The starting design is an 85-residue helical minibinder, modelled with its first two helices lying against a hypothetical protein from Lactobacillales. Every structure and outcome here is computed, and nothing has been measured.

Target sequence: MFVIKKDLMKLGFSSWQAMMLVKQAKAKLASQGLTWYESKGLGRVPLETVEEILGVKIDEADLMGEEVVEHA

Starting design: GRKLNRIEANLLFLRVLLEQAKKEPSEQLGKNFAQFVKDFKKVEGDDKEATKAILSVIRELKERFPGKLDLDKTEEAAEEILAAQ

This is the structural model for those sequences.
């Protein structure tokens, strides 16, 4: 699954924090040999890479904007 | 599905900055910490408790990694935010 800055902001990160996470994910992937992530125009990164940076697992449901709807 | 609250997200990001500090303590990293404090304050508004939590973490980082981080400017900025209210 891929994420952009906007998706990470849904988790509670600021715009700047989300941008920094994407940049760090791109740098991490480029260092692993995926050098196309060095492109400044590329804003989509694997969720798994962001999870590795943060040290937590992220529920994909929280990124898709879908929740269990509780109408009360 | 429970997602991270804003406090949790900010603390996770602060930990990310800490890991970068271990690798490359730098003037840019100090600026990144200062920007983090500004963004955290802006998101939470004038929340003194949130600013105190950030300052506590900055001080803990200074204790844990003496001589590895230049956090003096970042600490001063957080203290100025608390003083200005």
């Amino acid at each position: 699954m891929f994420v952009i800055k906007k998706d990470l902001m849904k988790l509670g990160f600021s715009s700047w924090q989300a941008m920094m996470l994407v940049k760090q994910a791109k740098a991490k992937l480029a260092s692993q040999g995926l050098t196309w992530y060095e492109s400044k125009g590329l804003g989509r990164v694997p969720l798994e890479t962001v999870e590795e940076i943060l040290g937590v697992k992220i529920d994909e449901a929280d990124l898709m904007g879908e929740e269990v709807v509780e109408h009360a | 599905g429970r997602k991270l609250n804003r406090i949790e997200a900010n603390l996770l990001f602060l930990r990310v900055l800490l890991e970068q500090a271990k690798k490359e303590p730098s003037e840019q990293l100090g600026k990144n910490f200062a920007q983090f404090v500004k963004d955290f304050k802006k998101v939470e508004g004038d929340d003194k408790e949130a600013t105190k939590a950030i300052l506590s973490v900055i001080r803990e980082l200074k204790e844990r990694f003496p001589g590895k981080l230049d956090l003096d400017k970042t600490e001063e900025a957080a203290e100025e935010i608390l003083a200005a209210q």

On binder helix 1, Phe13 nestles among target Phe13, Trp16, Gln17, Met20 and Leu21. Binder Ala9, Leu12 and Val16 extend this nonpolar face, while binder Asn10 and Arg15 supply hydrogen bonds. Helix 2 lies beside target Ser14 and Trp16. Each variant edits the best design so far and is compared with it.

What happens with serine in place of Gln20 and glutamate in place of Phe36? Gln20, on helix 1, grazes target Gln24, while Phe36, on helix 2, brushes target Trp16 and Gln17.

Result: A large predicted loss, with no reliable placement on the target. A negative charge beside the nonpolar patch may be costly, but the two edits cannot be judged separately.

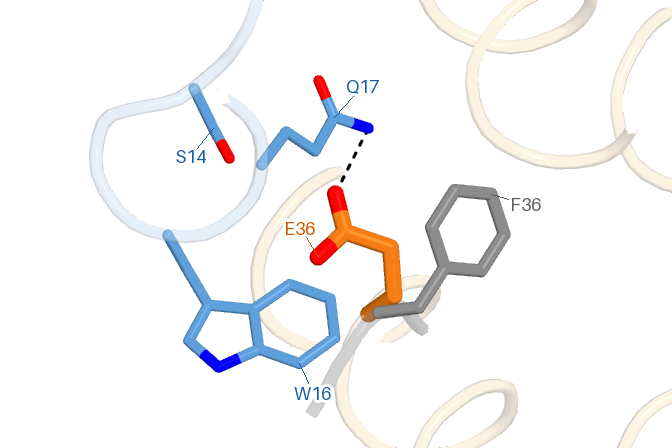
Glutamate in place of Phe36 near target Ser14, Trp16 and Gln17, with the old side chain gray, the new one orange and target residues blue. Throughout, dashed lines are the polar contacts of just the one model drawn; the text follows the consensus of the predictions, so the two can differ.

How does the binder fare with glutamine in place of Arg6 and leucine in place of Phe13? Both are on helix 1, where Arg6 just reaches target Gly12 and Phe13 fills the patch around target Met20.

Result: The variant scores far below the start, and its pose is uncertain. Losing the central aromatic ring is a plausible cause, though the edit at position 6 may contribute.

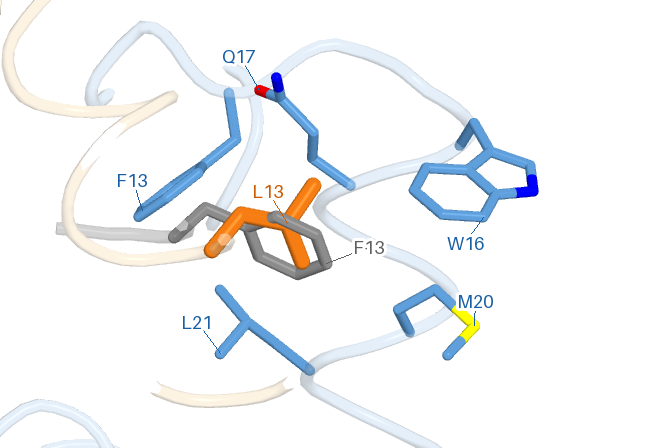
Leucine in place of binder Phe13, with target Phe13, Trp16, Gln17, Met20 and Leu21.

What about leucine in place of Asn5, lysine in place of Arg15, tyrosine in place of Gln20 and serine in place of Asn32? Asn5, in the opening loop, skims target Leu11, and Arg15 hydrogen-bonds to the backbone of target Leu54. Gln20 grazes target Gln24, and Asn32, on helix 2, rests on target Trp16.

Result: The combination is computed to be unfavorable. No dependable pose emerges, so contacts cannot show which edit is responsible.

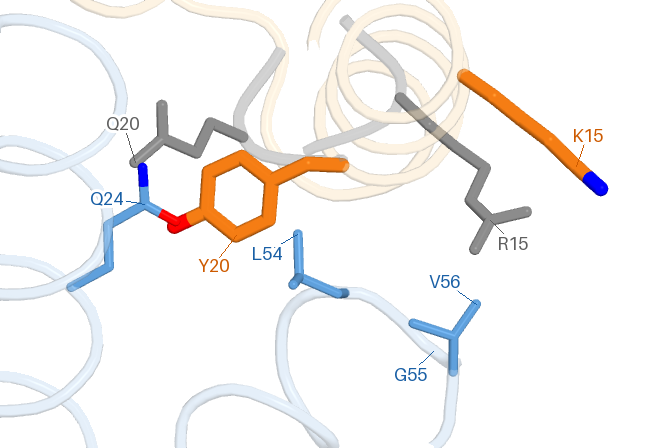
Tyrosine in place of Gln20 and lysine in place of Arg15, overlaid on the earlier pose near target Gln24, Leu54, Gly55 and Val56.

What follows from asparagine in place of Lys3, leucine in place of Ala9, arginine in place of Phe36 and asparagine in place of Asp39? Loop residue Lys3 lies against target Asp62, and Ala9 against target Gly12 and Phe13. Phe36 brushes target Trp16 and Gln17, and Asp39 hydrogen-bonds to target Ser14.

Result: The predicted loss is large, and the binder has no settled position. Leucine may crowd a space suited to alanine, but the other edits all add net positive charge and could also matter.

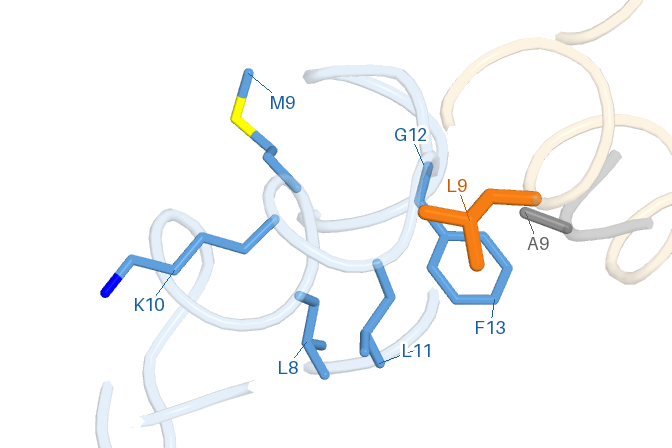
Leucine in place of Ala9, overlaid on the earlier pose beside target Leu11, Gly12 and Phe13.

Does lysine in place of Arg6 make a difference? The arginine, early in helix 1, makes only glancing contact with target Gly12.

Result: A large predicted gain makes this the best design so far, and Lys6 is carried forward. The lysine sits snugly against target Gly12. Since the charge is unchanged, the likely reason is shape, with a slimmer tip fitting this loop better than arginine's broad guanidinium group.

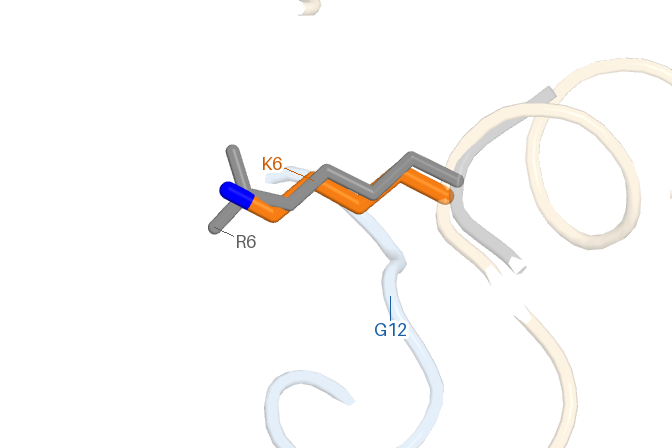
Lysine in place of Arg6, beside target Gly12.

What does isoleucine in place of Arg15 do? In the best design so far, this arginine only brushes target Leu54.

Result: The edit is computed to be strongly unfavorable. Ile15 has no lasting target contact, and binder Val16 loses its packing against target Leu54. A long polar side chain may steady this edge more than its light contact suggests.

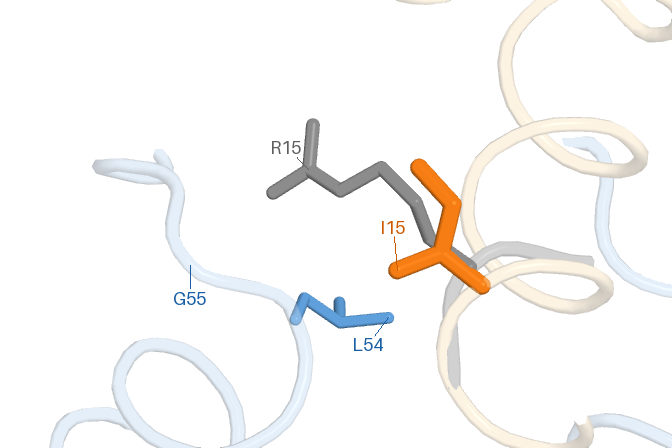
Isoleucine in place of Arg15, near target Leu54 and Gly55.

And what of valine in place of Arg15, at the same light contact with target Leu54?

Result: This variant also scores far below the best design so far, and no trustworthy pose is found. Like isoleucine, valine branches close to the backbone and has no side-chain hydrogen-bond donor, so it probably cannot engage the target's backbone as arginine can.

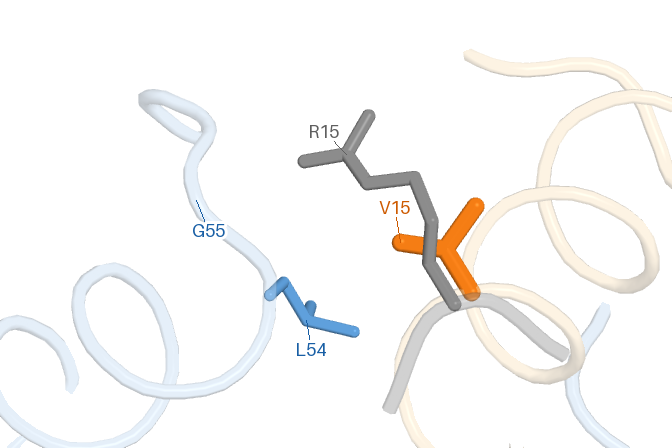
Valine in place of Arg15, near target Leu54 and Gly55.

What comes of leucine in place of Asn10 with serine in place of Gln20? Asn10 hydrogen-bonds to target Gln17, and Gln20 now does so to target Gln24.

Result: A large predicted loss, with the binder's placement unresolved. Leucine cannot form the first bond and serine may be too short for the second, although neither edit is tested alone.

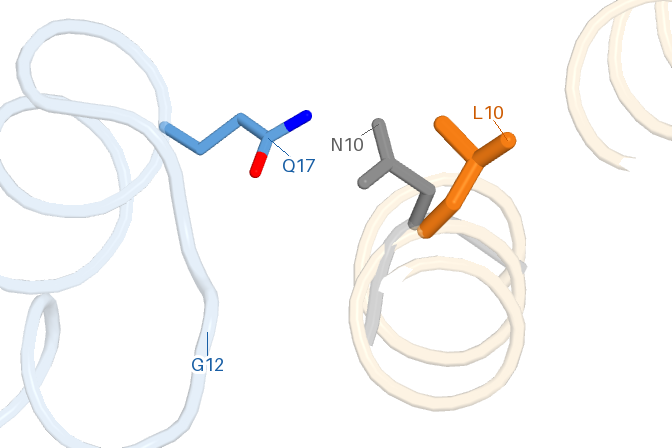
Leucine in place of Asn10, near target Gly12 and Gln17.

How does alanine in place of Leu12 compare? The leucine, on helix 1, leans on target Val56.

Result: It is computed to be highly unfavorable. Ala12 touches target Leu54 instead, binder Ala9 loses contact with target Gly12, and binder Gln20 loses its bond to target Gln24. Leucine's bulk seems to keep the whole helix seated.

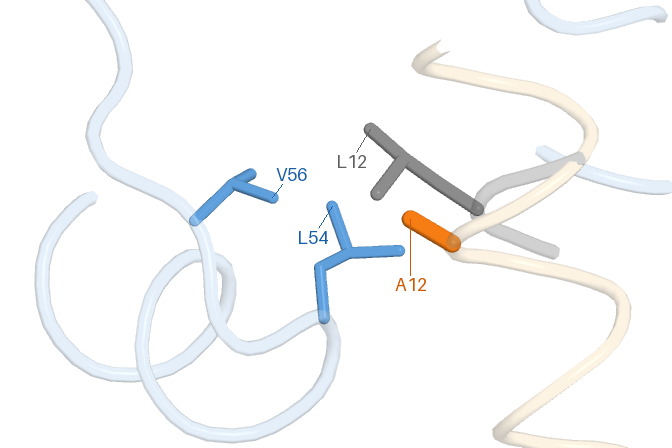
Alanine in place of Leu12, with target Leu54 and Val56.

What if the binder has arginine in place of Lys3, arginine in place of Lys6, glutamine in place of Phe13 and isoleucine in place of Gln35? The lysines touch target Asp62 and Gly12 respectively, Phe13 fills the central patch, and Gln35 lies on target Trp16.

Result: The variant scores far below the best design so far and cannot be placed with confidence. It undoes the favorable edit at position 6 and puts a polar amide in a largely nonpolar patch, either of which could hurt.

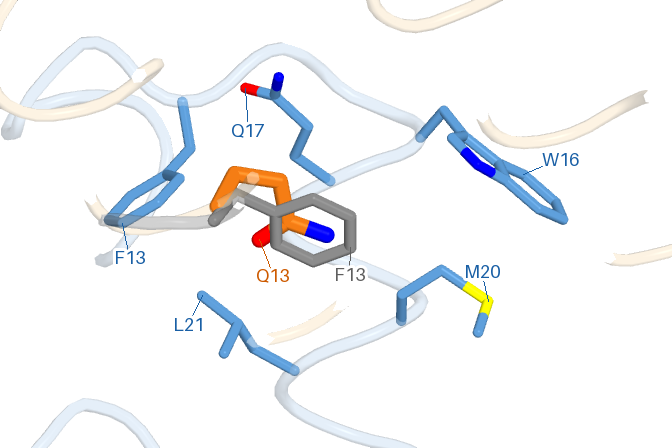
Glutamine in place of binder Phe13, with target Phe13, Trp16, Gln17, Met20 and Leu21.

What is the effect of tyrosine in place of Leu18, a helix 1 residue with no consistent target contact?

Result: The variant scores about level, and the edit is not kept. Tyr18 also stays clear of the target. Binder Leu4 gains a contact with target Phe13, without evident benefit.

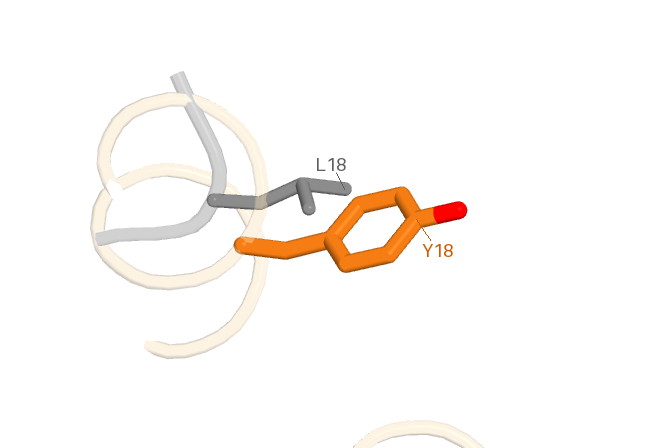
Tyrosine in place of Leu18, with no target residue near enough to draw.

What if tyrosine in place of Leu18 comes with lysine in place of Asp47? Asp47 is on helix 3, and neither original residue keeps contact with the target.

Result: A predicted gain, so both edits join the best design so far. Neither new residue engages the target, and contacts do not explain the outcome. Because tyrosine alone is neutral, Lys47 appears to matter, alone or with Tyr18, perhaps through the binder's charge or fold.

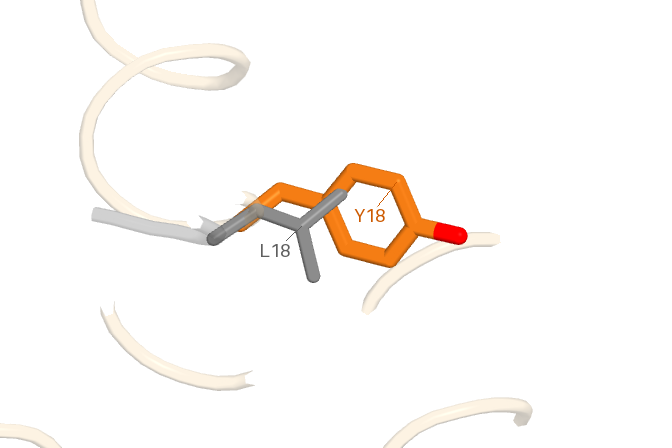
Tyrosine in place of Leu18 in the paired variant, with no target residue within drawing range.

How do leucine in place of Phe13 and leucine in place of Phe36 fare together? The first ring now presses on target Trp16, Gln17, Met20 and Leu21, while the second skims target Trp16 and Gln17.

Result: The pair is computed to be very unfavorable, with no reliable pose. Both variants carrying Leu13 do badly, which casts suspicion on that edit without isolating it.

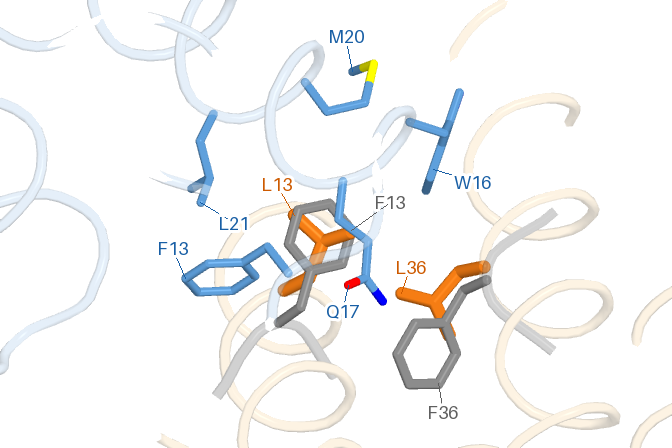
Leucine in place of binder Phe13 and Phe36, with target Phe13, Trp16, Gln17, Met20 and Leu21.

What about only isoleucine in place of Phe13, in that same patch around target Met20?

Result: The predicted loss is large. Ile13 still reaches target Gln17, Met20 and Leu21, and it touches target Phe13, but no longer target Trp16. Nonpolar character seems insufficient here, and a broad, flat ring probably fills the space better.

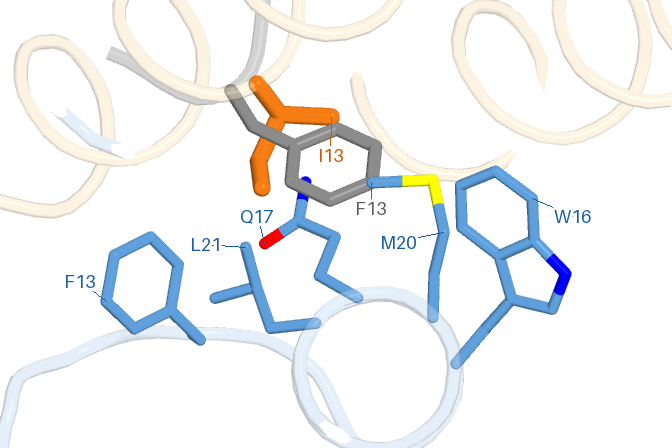
Isoleucine in place of binder Phe13, with target Phe13, Trp16, Gln17, Met20 and Leu21.

How does the design respond to leucine in place of Gln20, whose amide hydrogen-bonds to target Gln24?

Result: It scores below the best design so far. Leu20 rests against target Gln24 without the bond, and binder Val16 loses contact with target Leu54. The target's amide appears to prefer a polar partner long enough to reach it.

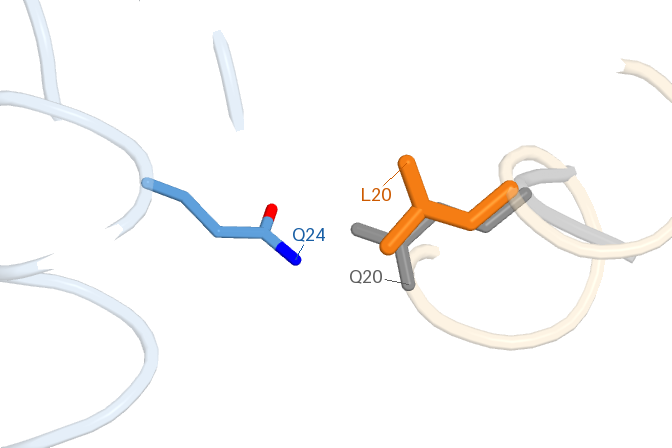
Leucine in place of Gln20, beside target Gln24.

What happens with methionine in place of Leu12, isoleucine in place of Phe13, isoleucine in place of Asn32 and phenylalanine in place of Gln35? Leu12 meets target Val56, Phe13 occupies the central patch, and Asn32 and Gln35 lie against target Trp16.

Result: A large predicted loss. The new side chains keep those contacts, Met12 adds target Phe13 and Leu54, and the binder's opening loop gains packing and a backbone hydrogen bond with target Leu11. However, binder Lys6 and Ala9 leave target Gly12, and binder Asp39 loses its bond to target Ser14. Extra nonpolar contact apparently cannot offset these losses or Ile13, which is already unfavorable alone.

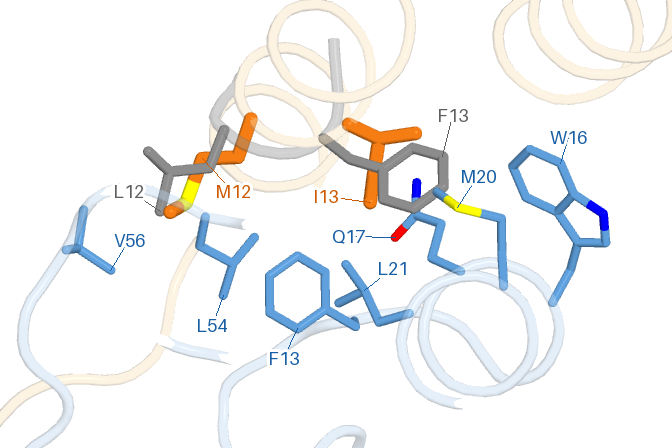
Isoleucine in place of binder Phe13 and methionine in place of Leu12, with target Phe13, Trp16, Met20, Leu54 and Val56.

What comes of methionine in place of Leu4, serine in place of Lys6, leucine in place of Val16 and leucine in place of Phe36? Loop residue Leu4 grazes target Leu11, Lys6 lies on target Gly12, Val16 meets target Ile53 and Leu54, and Phe36 brushes target Trp16 and Gln17.

Result: The set is computed to be favorable, and all four edits are kept. Met4 settles against target Leu11 and Phe13, while Ser6 touches target Gly12 and hydrogen-bonds to its backbone. Leu16 rests on target Ile53 alone, Leu36 remains peripheral, and binder Phe13 regains contact with target Phe13. A closer fit around the target's Gly12 loop may explain the gain, but no single edit can be credited.

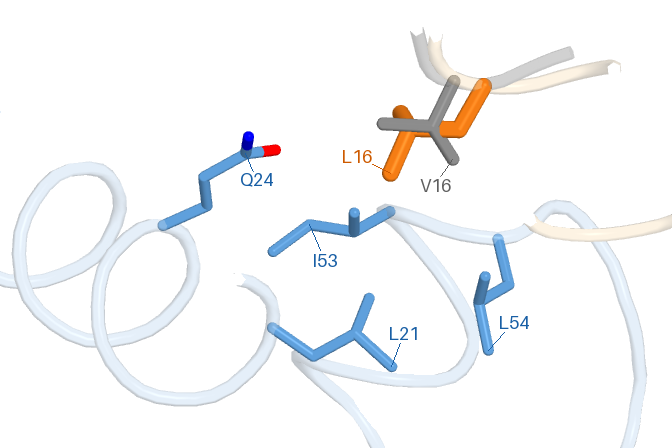
Leucine in place of Val16, with target Leu21, Gln24, Ile53 and Leu54.

This variant is the best overall and scores far above the start, with a confidently predicted interface. It carries Met4, Ser6, Leu16, Tyr18, Leu36 and Lys47.

Final design: GRKMNSIEANLLFLRLLYEQAKKEPSEQLGKNFAQLVKDFKKVEGDKKEATKAILSVIRELKERFPGKLDLDKTEEAAEEILAAQ

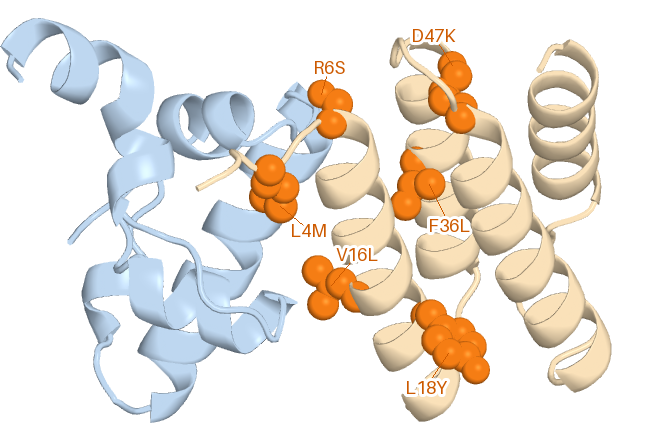
The whole final complex, with the target pale blue, the binder pale orange and side chains that differ from the start as orange spheres.

Against this target, the predictions favor phenylalanine at binder position 13, set among target Phe13, Trp16, Gln17, Met20 and Leu21. Around it they favor a bulky leucine at 12 against target Val56. The best design also has a small alanine at 9, leucine at 16 against target Ile53 and methionine at 4 against target Leu11 and Phe13, though none of these is tested alone.

At the rim, the predictions favor polar side chains of suitable reach: lysine or serine at 6 beside target Gly12, arginine at 15 for the backbone of target Leu54 and Gly55, and glutamine at 20 for target Gln24. Binder Asn10 and Asp39 keep hydrogen bonds to target Gln17 and Ser14 respectively, while binder Asn32 and Gln35 cover target Trp16. Away from the interface, the binder's Tyr18 and Lys47 are favored together.

The edits to avoid, according to the predictions, are removing the ring at 13, shrinking 12 to alanine, restoring arginine at 6, and trading the long polar side chains at 15 or 20 for branched nonpolar ones.